Designing a minibinder for a Leptospira heptosyltransferase domain protein

The binder covers a largely helical surface, rich in aromatic and leucine side chains, on a heptosyltransferase domain protein from Leptospira. The structures and outcomes here come from prediction, with no binding measured.

Target: MNEKILLIQTAFLGDLILTTSFFREVKKKYRNSHLTVVVNKGTESVLEANPYIDGLIPLDKKEFKKSLWKFFSFLWNLRKERYTLCILPHFSFRSTLIGFASGAKVRIGYESAGFSFLLTKKVPRPTRGMHEVEKTFFFVIRQRGIF

Starting binder, 93 residues: QDLLESLLRRAKEFQRELEKALKSGDDDGARRALDDLLDNFFAFISLAKSSSSETSAPIAEFPDELDEFLAEFFIIADDDDDDDDDDDDDDDD

Modelled complex:
Amino acid sequence: MNEKILLIQTAFLGDLILTTSFFREVKKKYRNSHLTVVVNKGTESVLEANPYIDGLIPLDKKEFKKSLWKFFSFLWNLRKERYTLCILPHFSFRSTLIGFASGAKVRIGYESAGFSFLLTKKVPRPTRGMHEVEKTFFFVIRQRGIF
Amino acid sequence: QDLLESLLRRAKEFQRELEKALKSGDDDGARRALDDLLDNFFAFISLAKSSSSETSAPIAEFPDELDEFLAEFFIIADDDDDDDDDDDDDDDD
């Protein structure tokens, strides 16, 4: 009943700002949920004061490229948290792999994402020129009753 | 030492299964092989981290063969659009 949500948003700073209203919608849908957001290291400050985020995990891509041991240790730590839902509003296959490795049984992302076969629920890619990636993701998730 | 050899042997088996499934478009097989591969590494990591009595030197040293295996795996899985390159501001020359 109470969802433990992992949201992987390793996008550019501008796209990260666009998702802040999405965090509010997630918490309104799952009022007693715990929302943890994974962001690129160095972009944490954008979200540190967000009242809808319960946890914030920086992803250090440079450190993980230097040490695969640290990368798999990071994945192991995520799996131990026992997330129930993973939301992947990004096209990177690295994000898809991280979501899969977290062990969340529900994993939602774009059908055009790298390794999209690892997703349990897929949303269509929005048409070109729309800053409504978040909106398309919202509509599909809401219509499917995942929220 | 025997743990490392077992890890590498199972990892190579799961890698072969993953490659086979990817080539044939067997999504269910690819998911299973990747899950098995991850569980294999997670078991190894759990053992390496659970002991204050030190593990053997092979565990403390990430072996070249395992690193090569993971590097090849991540070449297959990784894209190069992660913004790991520095962002040039628009300093047009």
């Amino acid at each position: 009943m109470n969802e433990k949500i992992l949201l992987i948003q390793t996008a550019f700073l501008g796209d990260l700002i666009l998702t802040t209203s999405f965090f509010r919608e997630v918490k309104k849908k799952y009022r007693n949920s715990h929302l943890t957001v994974v962001v690129n290291k160095g972009t944490e400050s954008v979200l540190e004061a967000n009242p809808y985020i319960d946890g914030l995990i920086p992803l250090d891509k440079k450190e993980f490229k230097k040490s695969l041991w640290k990368f798999f240790s990071f994945l192991w730590n995520l799996r131990k948290e026992r997330y129930t839902l993973c939301i992947l509003p990004h096209f990177s296959f690295r994000s898809t792999l991280i979501g899969f490795a977290s062990g969340a049984k529900v994993r939602i992302g774009y059908e055009s994402a790298g390794f999209s076969f690892l997703l349990t629920k897929k949303v269509p890619r929005p048409t070109r020129g729309m800053h409504e990636v978040e909106k398309t993701f919202f509509f599909v998730i809401r219509q499917r009753g995942i929220f | 030492q025997d743990l490392l050899e077992s890890l590498l042997r199972r990892a190579k088996e799961f890698q072969r299964e993953l490659e086979k499934a990817l080539k044939s478009g067997d999504d269910d097989g690819a998911r299973r092989a990747l899950d098995d591969l991850l569980d294999n590494f997670f078991a190894f990591i759990s053992l390496a981290k659970s002991s204050s009595s030190e593990t053997s030197a092979p565990i403390a040293e990430f072996p070249d063969e395992l690193d090569e295996f993971l590097a090849e795996f991540f070449i297959i899985a990784d894209d190069d659009d992660d913004d790991d390159d520095d962002d040039d501001d628009d300093d047009d020359d």

Each design is built on and compared with the baseline, the best design so far. All swaps are in the binder. Three-letter residues belong to the target unless identified as the binder's.

Design 1. Problem: Alanine 71, in the binder's third helix, only grazes Leu68. What comes of changing alanine 71 to methionine? Solution: The design ranks higher and becomes the baseline. Methionine rests against Lys65 and Leu68, probably filling space that alanine leaves open. The binder shifts, bringing its Ile75 against Lys65 and Phe71.

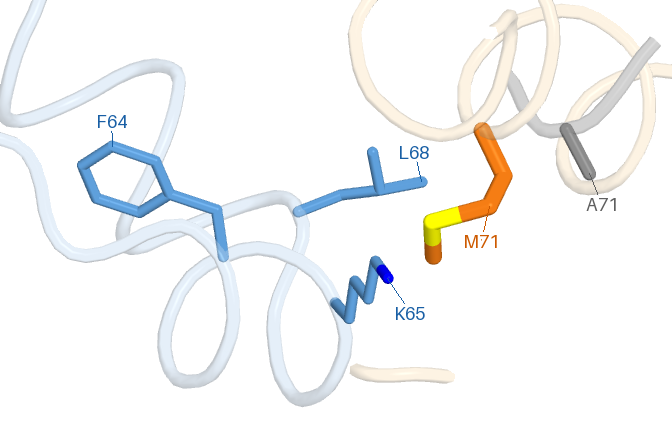
Alanine 71 to methionine near Phe64, Lys65 and Leu68, with the old side chain gray, the new one orange and target residues blue. These views use one predicted model apiece and draw its polar contacts as dashes; the discussion ignores those that don't recur across predictions.

Design 2. Problem: In the second helix, isoleucine 45 lies against Trp69, Phe72 and Trp76. How does isoleucine 45 to glutamine fare? Solution: Predicted affinity is essentially unchanged, so the baseline stays. Glutamine touches Ser73 and Trp76, suggesting that this site can accommodate a neutral polar group.

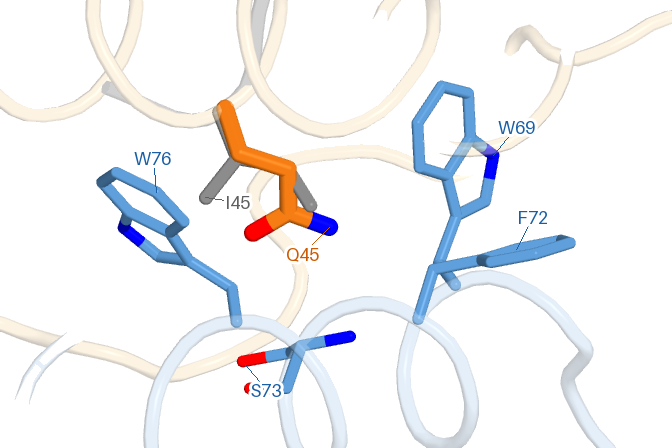
Isoleucine 45 to glutamine beside Trp69, Phe72, Ser73 and Trp76.

Design 3. Problem: Alanine 30 touches Phe117; phenylalanine 42 meets Leu75, Trp76 and Arg79; phenylalanine 74 meets Phe71, Phe72 and Leu97. What follows from alanine 30 to isoleucine, phenylalanine 42 to tyrosine and phenylalanine 74 to asparagine? Solution: The design ranks far lower, with no reliable placement of the binder. Losing the ring at 74 or crowding the other sites could be responsible.

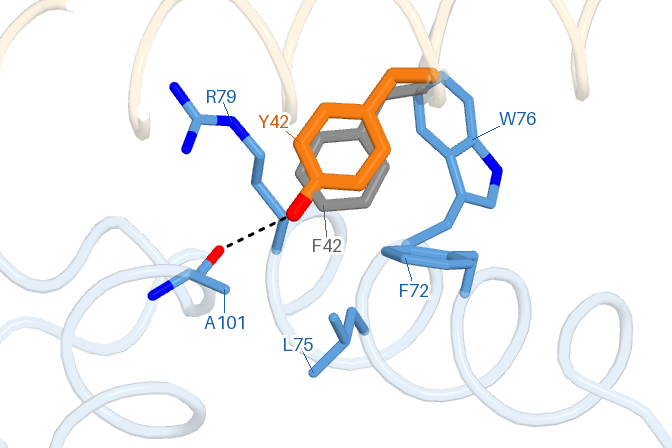
Phenylalanine 42 to tyrosine near Phe72, Leu75, Trp76 and Arg79.

Design 4. Problem: Aspartate 27 touches Phe117, arginine 31 lies on Phe100 and Leu118 while hydrogen-bonding to the Phe117 backbone, and phenylalanine 74 meets Phe71, Phe72 and Leu97. What about aspartate 27 to threonine, arginine 31 to lysine and phenylalanine 74 to leucine? Solution: Predicted affinity decreases. Threonine keeps Phe117, but lysine loses the hydrogen bond and leucine merely brushes Phe93 and Leu97. Either loss may matter.

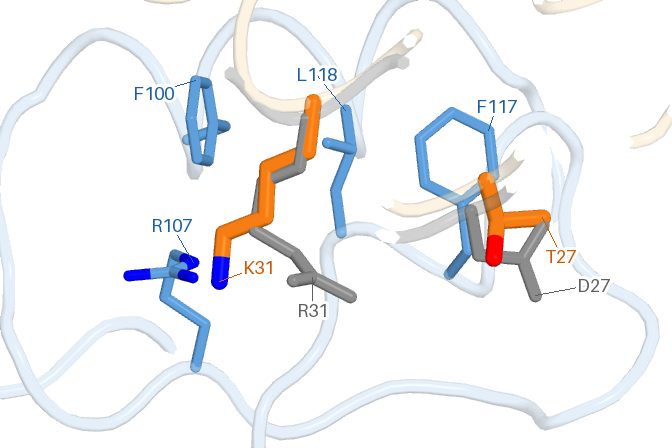
Arginine 31 to lysine and aspartate 27 to threonine near Phe100, Phe117 and Leu118.

Design 5. Problem: Leucine 34 contacts Phe100 and Leu118, leucine 70 contacts Leu68 and Phe72, and phenylalanine 73 contacts Leu97 and Phe115. What is the effect of leucine 34 to valine, leucine 70 to aspartate and phenylalanine 73 to tyrosine? Solution: The modelled interaction gets weaker. The binder moves, and although valine adds Phe117, neither aspartate nor tyrosine holds a lasting contact. Their polar groups may suit these oily sites poorly.

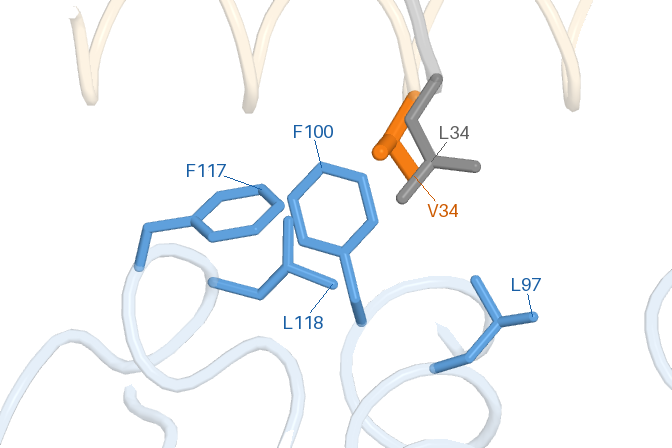
Leucine 34 to valine among Leu97, Phe100, Phe117 and Leu118.

Design 6. Problem: Phenylalanine 62, in a loop, leans on Leu68 and Trp69. What does phenylalanine 62 to methionine do? Solution: The design ranks about level and is not kept. Methionine retains only Leu68, so the ring's contact with Trp69 seems dispensable.

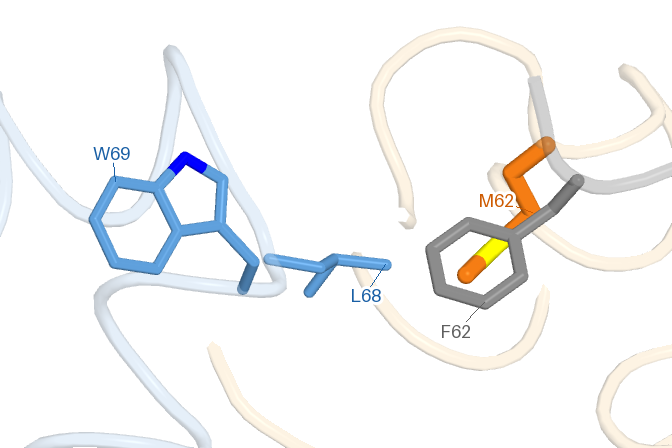
Phenylalanine 62 to methionine beside Leu68 and Trp69.

Design 7. Problem: Arginine 31 engages Phe100, Leu118 and the Phe117 backbone, aspartate 67 skims Leu68, and aspartate 89 has no regular partner. What results from arginine 31 to isoleucine, aspartate 67 to leucine and aspartate 89 to glutamate? Solution: The design ranks much lower, and its bound arrangement is uncertain. Isoleucine cannot supply arginine's side-chain hydrogen bond, one possible cause.

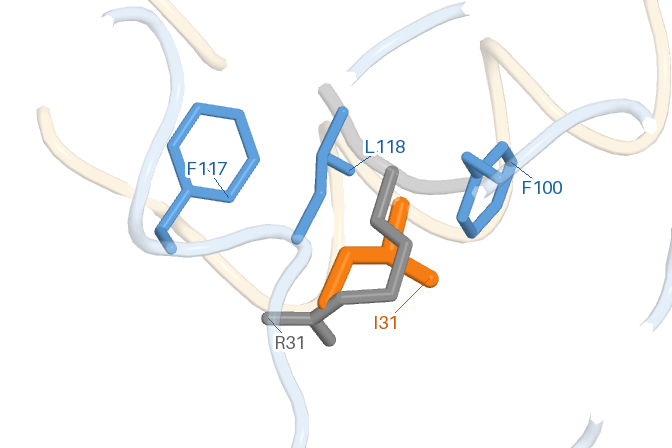
Arginine 31 to isoleucine near Phe100, Phe117 and Leu118.

Design 8. Problem: Phenylalanine 41 touches Trp69 and Phe72; isoleucine 75 touches Phe64, Lys65, Leu68 and Phe71; aspartate 79 touches Ser92. How do phenylalanine 41 to histidine, isoleucine 75 to methionine and aspartate 79 to glutamate compare? Solution: Predicted binding holds steady, and the baseline stands. Histidine keeps Phe72, methionine keeps Lys65 and Leu68, and glutamate loses Ser92. The repositioned binder's Asp35 forms a salt bridge with Arg79, perhaps offsetting the losses.

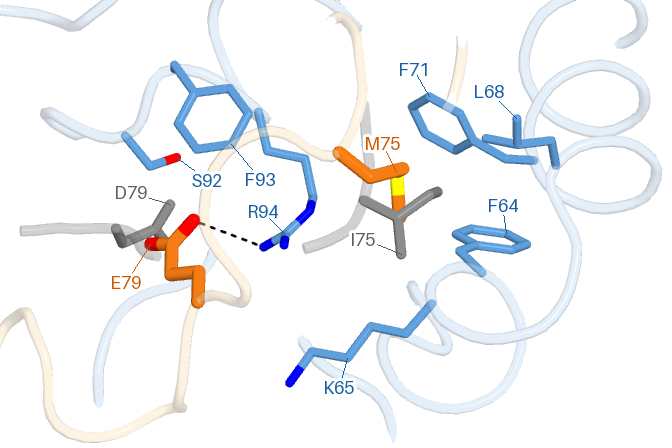
Isoleucine 75 to methionine and aspartate 79 to glutamate near Lys65, Leu68, Phe71 and Ser92.

Design 9. Problem: Aspartate 35 sits against Phe100, phenylalanine 41 against Trp69 and Phe72, and alanine 77, in a loop, against Phe93, with a backbone hydrogen bond to Arg94. What happens with aspartate 35 to alanine, phenylalanine 41 to isoleucine and alanine 77 to leucine? Solution: Predicted affinity increases, and all three enter the baseline. As the binder resettles, alanine keeps Phe100, isoleucine keeps Phe72, and leucine adds side-chain contact with Phe71 and Arg94. More nonpolar coverage and less charge beside Phe100 may both contribute.

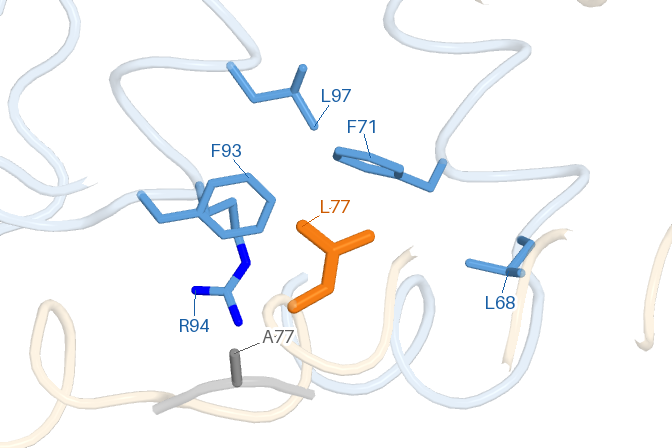
Alanine 77 to leucine near Phe71, Phe93 and Arg94.

Design 10. Problem: Aspartate 27 meets Phe117, isoleucine 45 meets Trp69, Phe72 and Trp76, and leucine 70 now only brushes Leu68 and Phe72. What about aspartate 27 to histidine, isoleucine 45 to glutamine and leucine 70 to methionine? Solution: The set is predicted to boost binding and is carried forward. In an adjusted position, histidine lies on Phe117, methionine settles against Leu68 and Phe72, and glutamine hydrogen-bonds to Ser73 and the Trp69 backbone. Glutamine alone made no difference earlier, so any benefit from it probably depends on the other swaps.

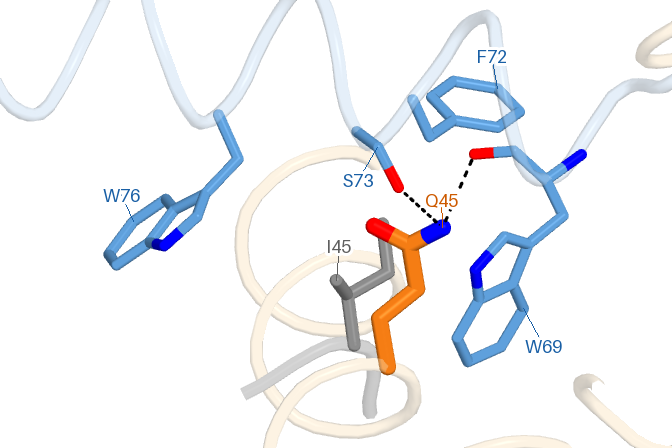
Isoleucine 45 to glutamine among Trp69, Phe72, Ser73 and Trp76.

Design 11. Problem: Arginine 31 hydrogen-bonds to the Phe117 backbone, glutamine 45 bonds to Trp69 and Ser73, and methionine 70 covers Leu68 and Phe72. What comes of arginine 31 to glutamate, glutamine 45 to lysine and methionine 70 to asparagine? Solution: The modelled interaction gets much weaker. The binder shifts, glutamate loses the Phe117 bond, lysine bonds only to Ser73, and asparagine hardly reaches Leu68. These losses plausibly add up.

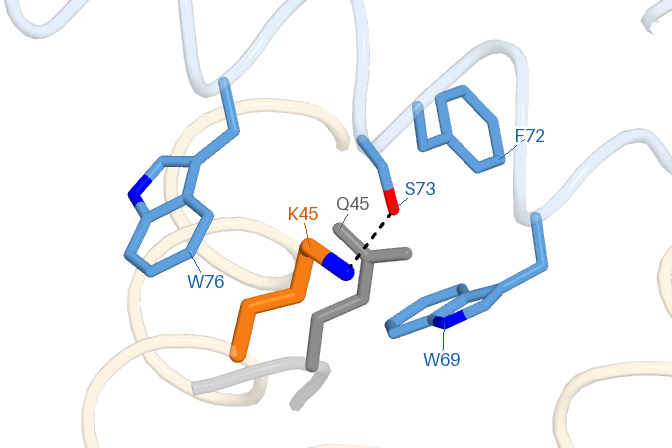
Glutamine 45 to lysine beside Trp69, Phe72, Ser73 and Trp76.

Design 12. Problem: Leucine 34 and alanine 35 share Phe100, the leucine also touching Leu118. Isoleucine 75 meets Lys65 and Phe71, and its backbone bonds to Arg94. How do leucine 34 to phenylalanine, alanine 35 to aspartate and isoleucine 75 to valine fare? Solution: Predicted affinity decreases sharply. Phenylalanine adds Leu97, Phe115 and Phe117, and aspartate keeps Phe100, but valine disengages. The larger ring may displace the binder's Phe73, which loses Leu97 and Phe115.

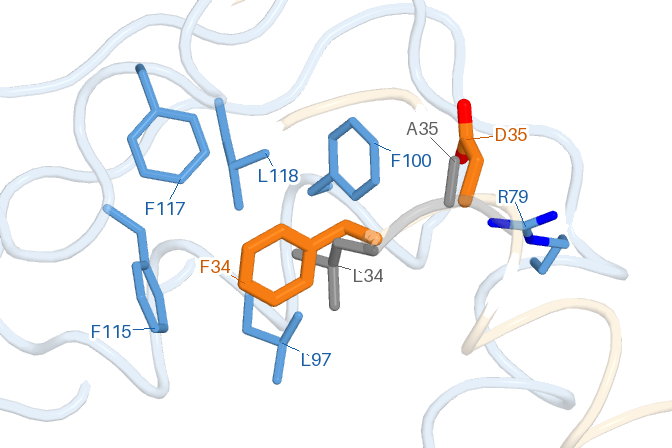
Leucine 34 to phenylalanine and alanine 35 to aspartate near Leu97, Phe100, Phe115 and Phe117.

Design 13. Problem: Leucine 34 rests on Phe100 and Leu118. What does leucine 34 to isoleucine do by itself? Solution: This swap is expected to hurt binding. Isoleucine adds Phe115 and Phe117, but the binder moves and its Phe73 again leaves Leu97 and Phe115. With size unchanged, leucine's shape seems to be what fits here.

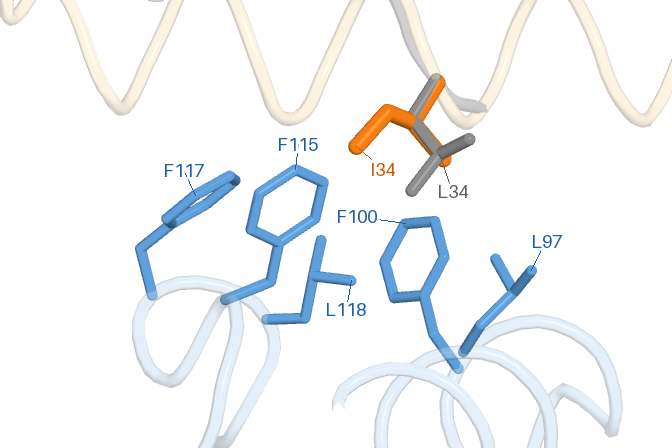
Leucine 34 to isoleucine among Leu97, Phe100, Phe115, Phe117 and Leu118.

Design 14. Problem: Glutamine 45 touches Phe72 and hydrogen-bonds to Ser73 and the Trp69 backbone. What follows from glutamine 45 to glutamate? Solution: The design ranks lower. Glutamate bonds to Ser73 but loses Phe72 and the Trp69 bond, probably because a carboxylate cannot donate hydrogen to a backbone carbonyl.

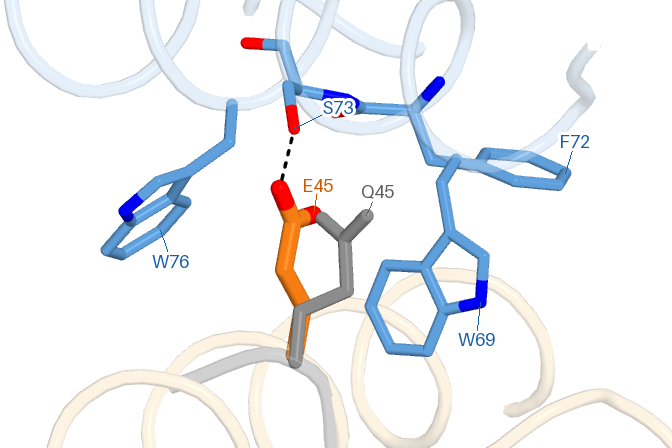
Glutamine 45 to glutamate beside Trp69, Phe72 and Ser73.

Design 15. Problem: Methionine 70 covers Leu68 and Phe72. In the acidic fourth helix, aspartate 81 has no consistent contact and aspartate 84 skims Thr10 and Phe12. What about methionine 70 to glutamine, aspartate 81 to tyrosine and aspartate 84 to alanine? Solution: The set is predicted to diminish binding greatly. Tyrosine finds Phe93 and alanine has no partner, while glutamine and the shifted binder's Phe74 both lose Phe72. Uncovering that ring may be costly.

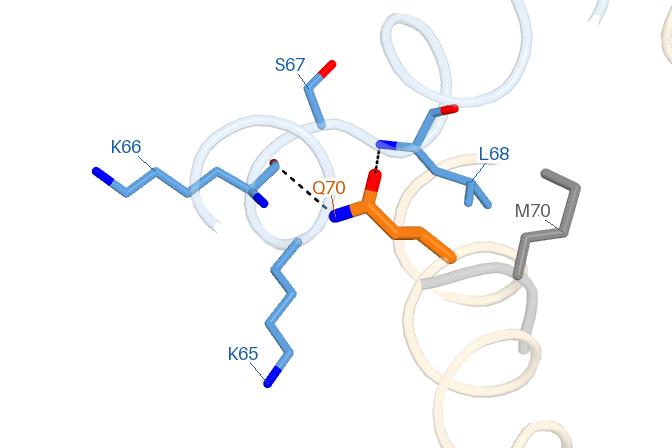
Methionine 70 to glutamine near Lys65, Ser67 and Leu68, with the old binder superimposed on the new pose.

Design 16. Problem: Glutamine 45 bonds to Trp69 and Ser73, isoleucine 59 touches Trp69 from a loop, and aspartate 84 grazes Thr10 and Phe12. What results from glutamine 45 to leucine, isoleucine 59 to arginine and aspartate 84 to alanine? Solution: Predicted affinity decreases. Leucine touches Trp69 and Phe72 without hydrogen bonds, arginine leaves Trp69, and alanine just skims Phe12. A looser hold around Trp69 is a plausible cause.

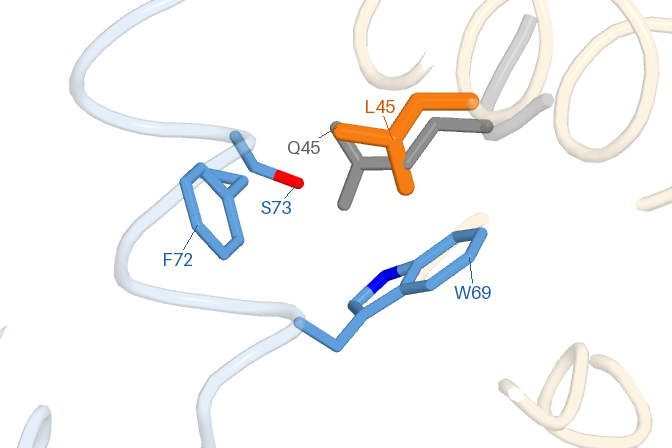
Glutamine 45 to leucine beside Trp69, Phe72 and Ser73.

Design 17. Problem: Isoleucine 41 meets Phe72, isoleucine 75 meets Lys65, Phe71 and Arg94, and aspartate 83 brushes Phe91. What happens with isoleucine 41 to leucine, isoleucine 75 to leucine and aspartate 83 to glutamine? Solution: The ranking hardly moves, and the baseline remains. Leucine 41 keeps Phe72, leucine 75 touches Phe64 and Phe71, and glutamine has no steady partner. Similar nonpolar bulk appears to suffice at 41 and 75.

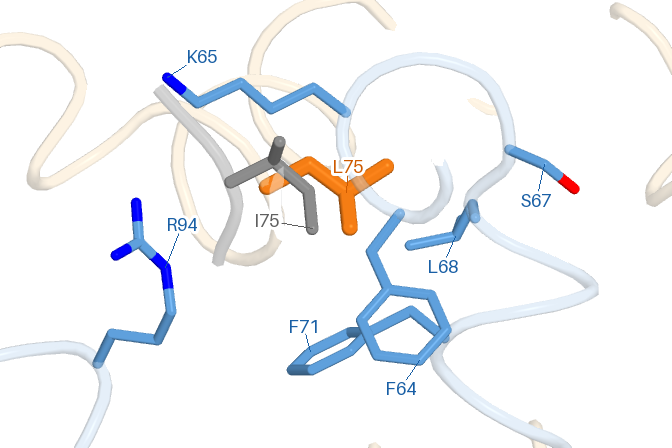
Isoleucine 75 to leucine near Phe64, Lys65, Phe71 and Arg94.

Design 18. Problem: Isoleucine 59 touches Trp69, aspartate 80 has no lasting contact, and aspartate 84 skims Thr10 and Phe12. How do isoleucine 59 to leucine, aspartate 80 to tyrosine and aspartate 84 to phenylalanine compare? Solution: The modelled interaction is about as strong, and the swaps are left behind. Leucine keeps Trp69, tyrosine gains Phe93, and phenylalanine gains Phe91 and Ser92. However, the binder moves and its Phe73 and Phe74 lose contacts, possibly cancelling the gains.

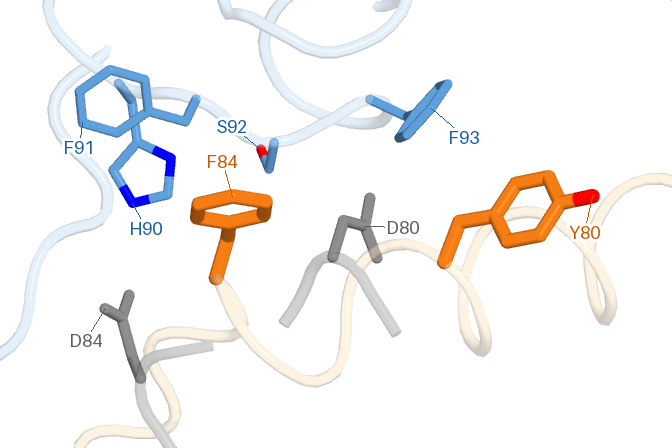
Aspartate 84 to phenylalanine and aspartate 80 to tyrosine near Phe91, Ser92 and Phe93, with the old binder superimposed on the new pose.

Design 19. Problem: Leucine 22, in the first helix, touches Phe117, glutamine 45 bonds to Trp69 and Ser73, and aspartate 80 lacks a regular partner. What comes of leucine 22 to valine, glutamine 45 to glutamate and aspartate 80 to serine? Solution: The design ranks far lower. Valine loses Phe117, glutamate loses the Trp69 bond, and serine finds no partner. Glutamate alone costs less, so the other swaps probably add to the drop.

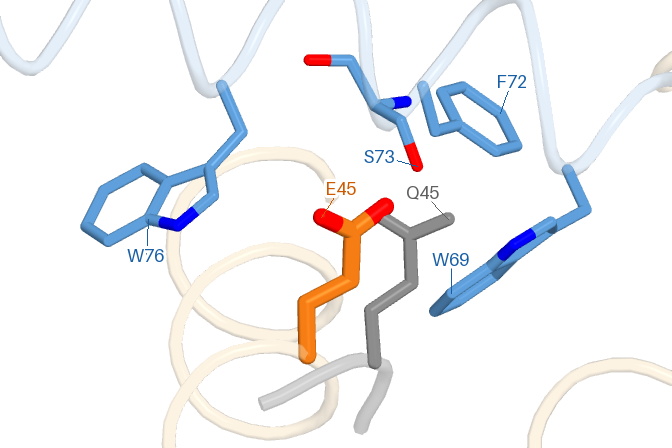
Glutamine 45 to glutamate near Trp69, Ser73 and Trp76.

The best overall is design 10, which retains the swaps of designs 1 and 9. It ranks far higher than the start, with a confidently predicted interface.

Final binder: QDLLESLLRRAKEFQRELEKALKSGDHDGARRALADLLDNIFAFQSLAKSSSSETSAPIAEFPDELDEFMMEFFIILDDDDDDDDDDDDDDDD

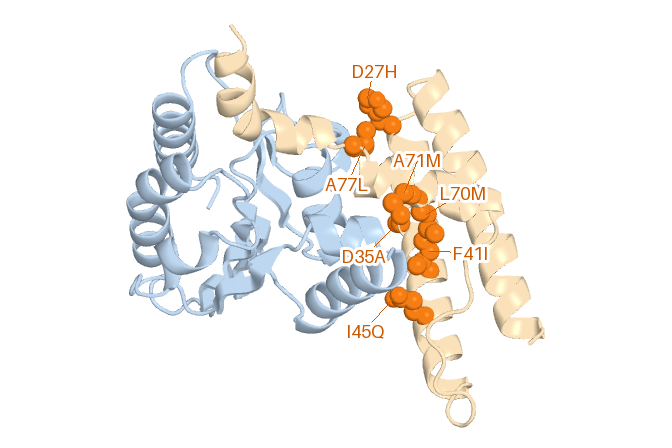
The final complex, with the target pale blue, the binder pale orange and side chains that differ from the start as orange spheres.

The predictions favor broad nonpolar coverage from the binder's second and third helices. The binder's Leu38 and Phe42 meet the helical face around Phe72, its Phe73 and Phe74 cover Leu97 and nearby rings, and its Leu22 and His27 meet Phe117. Methionines at binder positions 70 and 71 suit the Leu68 patch, and only the gain at 71 is shown by a lone swap. Position 34 prefers leucine, while 41, 62 and 75 allow some variety. The favored design also has alanine at 35 and leucine at 77.

Among polar contacts, the predictions favor keeping the binder's Arg31 bonded to the Phe117 backbone and its Gln45 bonded to Trp69 and Ser73. Its Asp39 also pairs with Arg79, though no swap tests this. They disfavor isoleucine at 34 and glutamate at 45 and, on evidence from combined swaps, polar residues at 70 or replacements at 31 and 74. Extra contacts bring no predicted gain when they come at the expense of the binder's Phe73 and Phe74.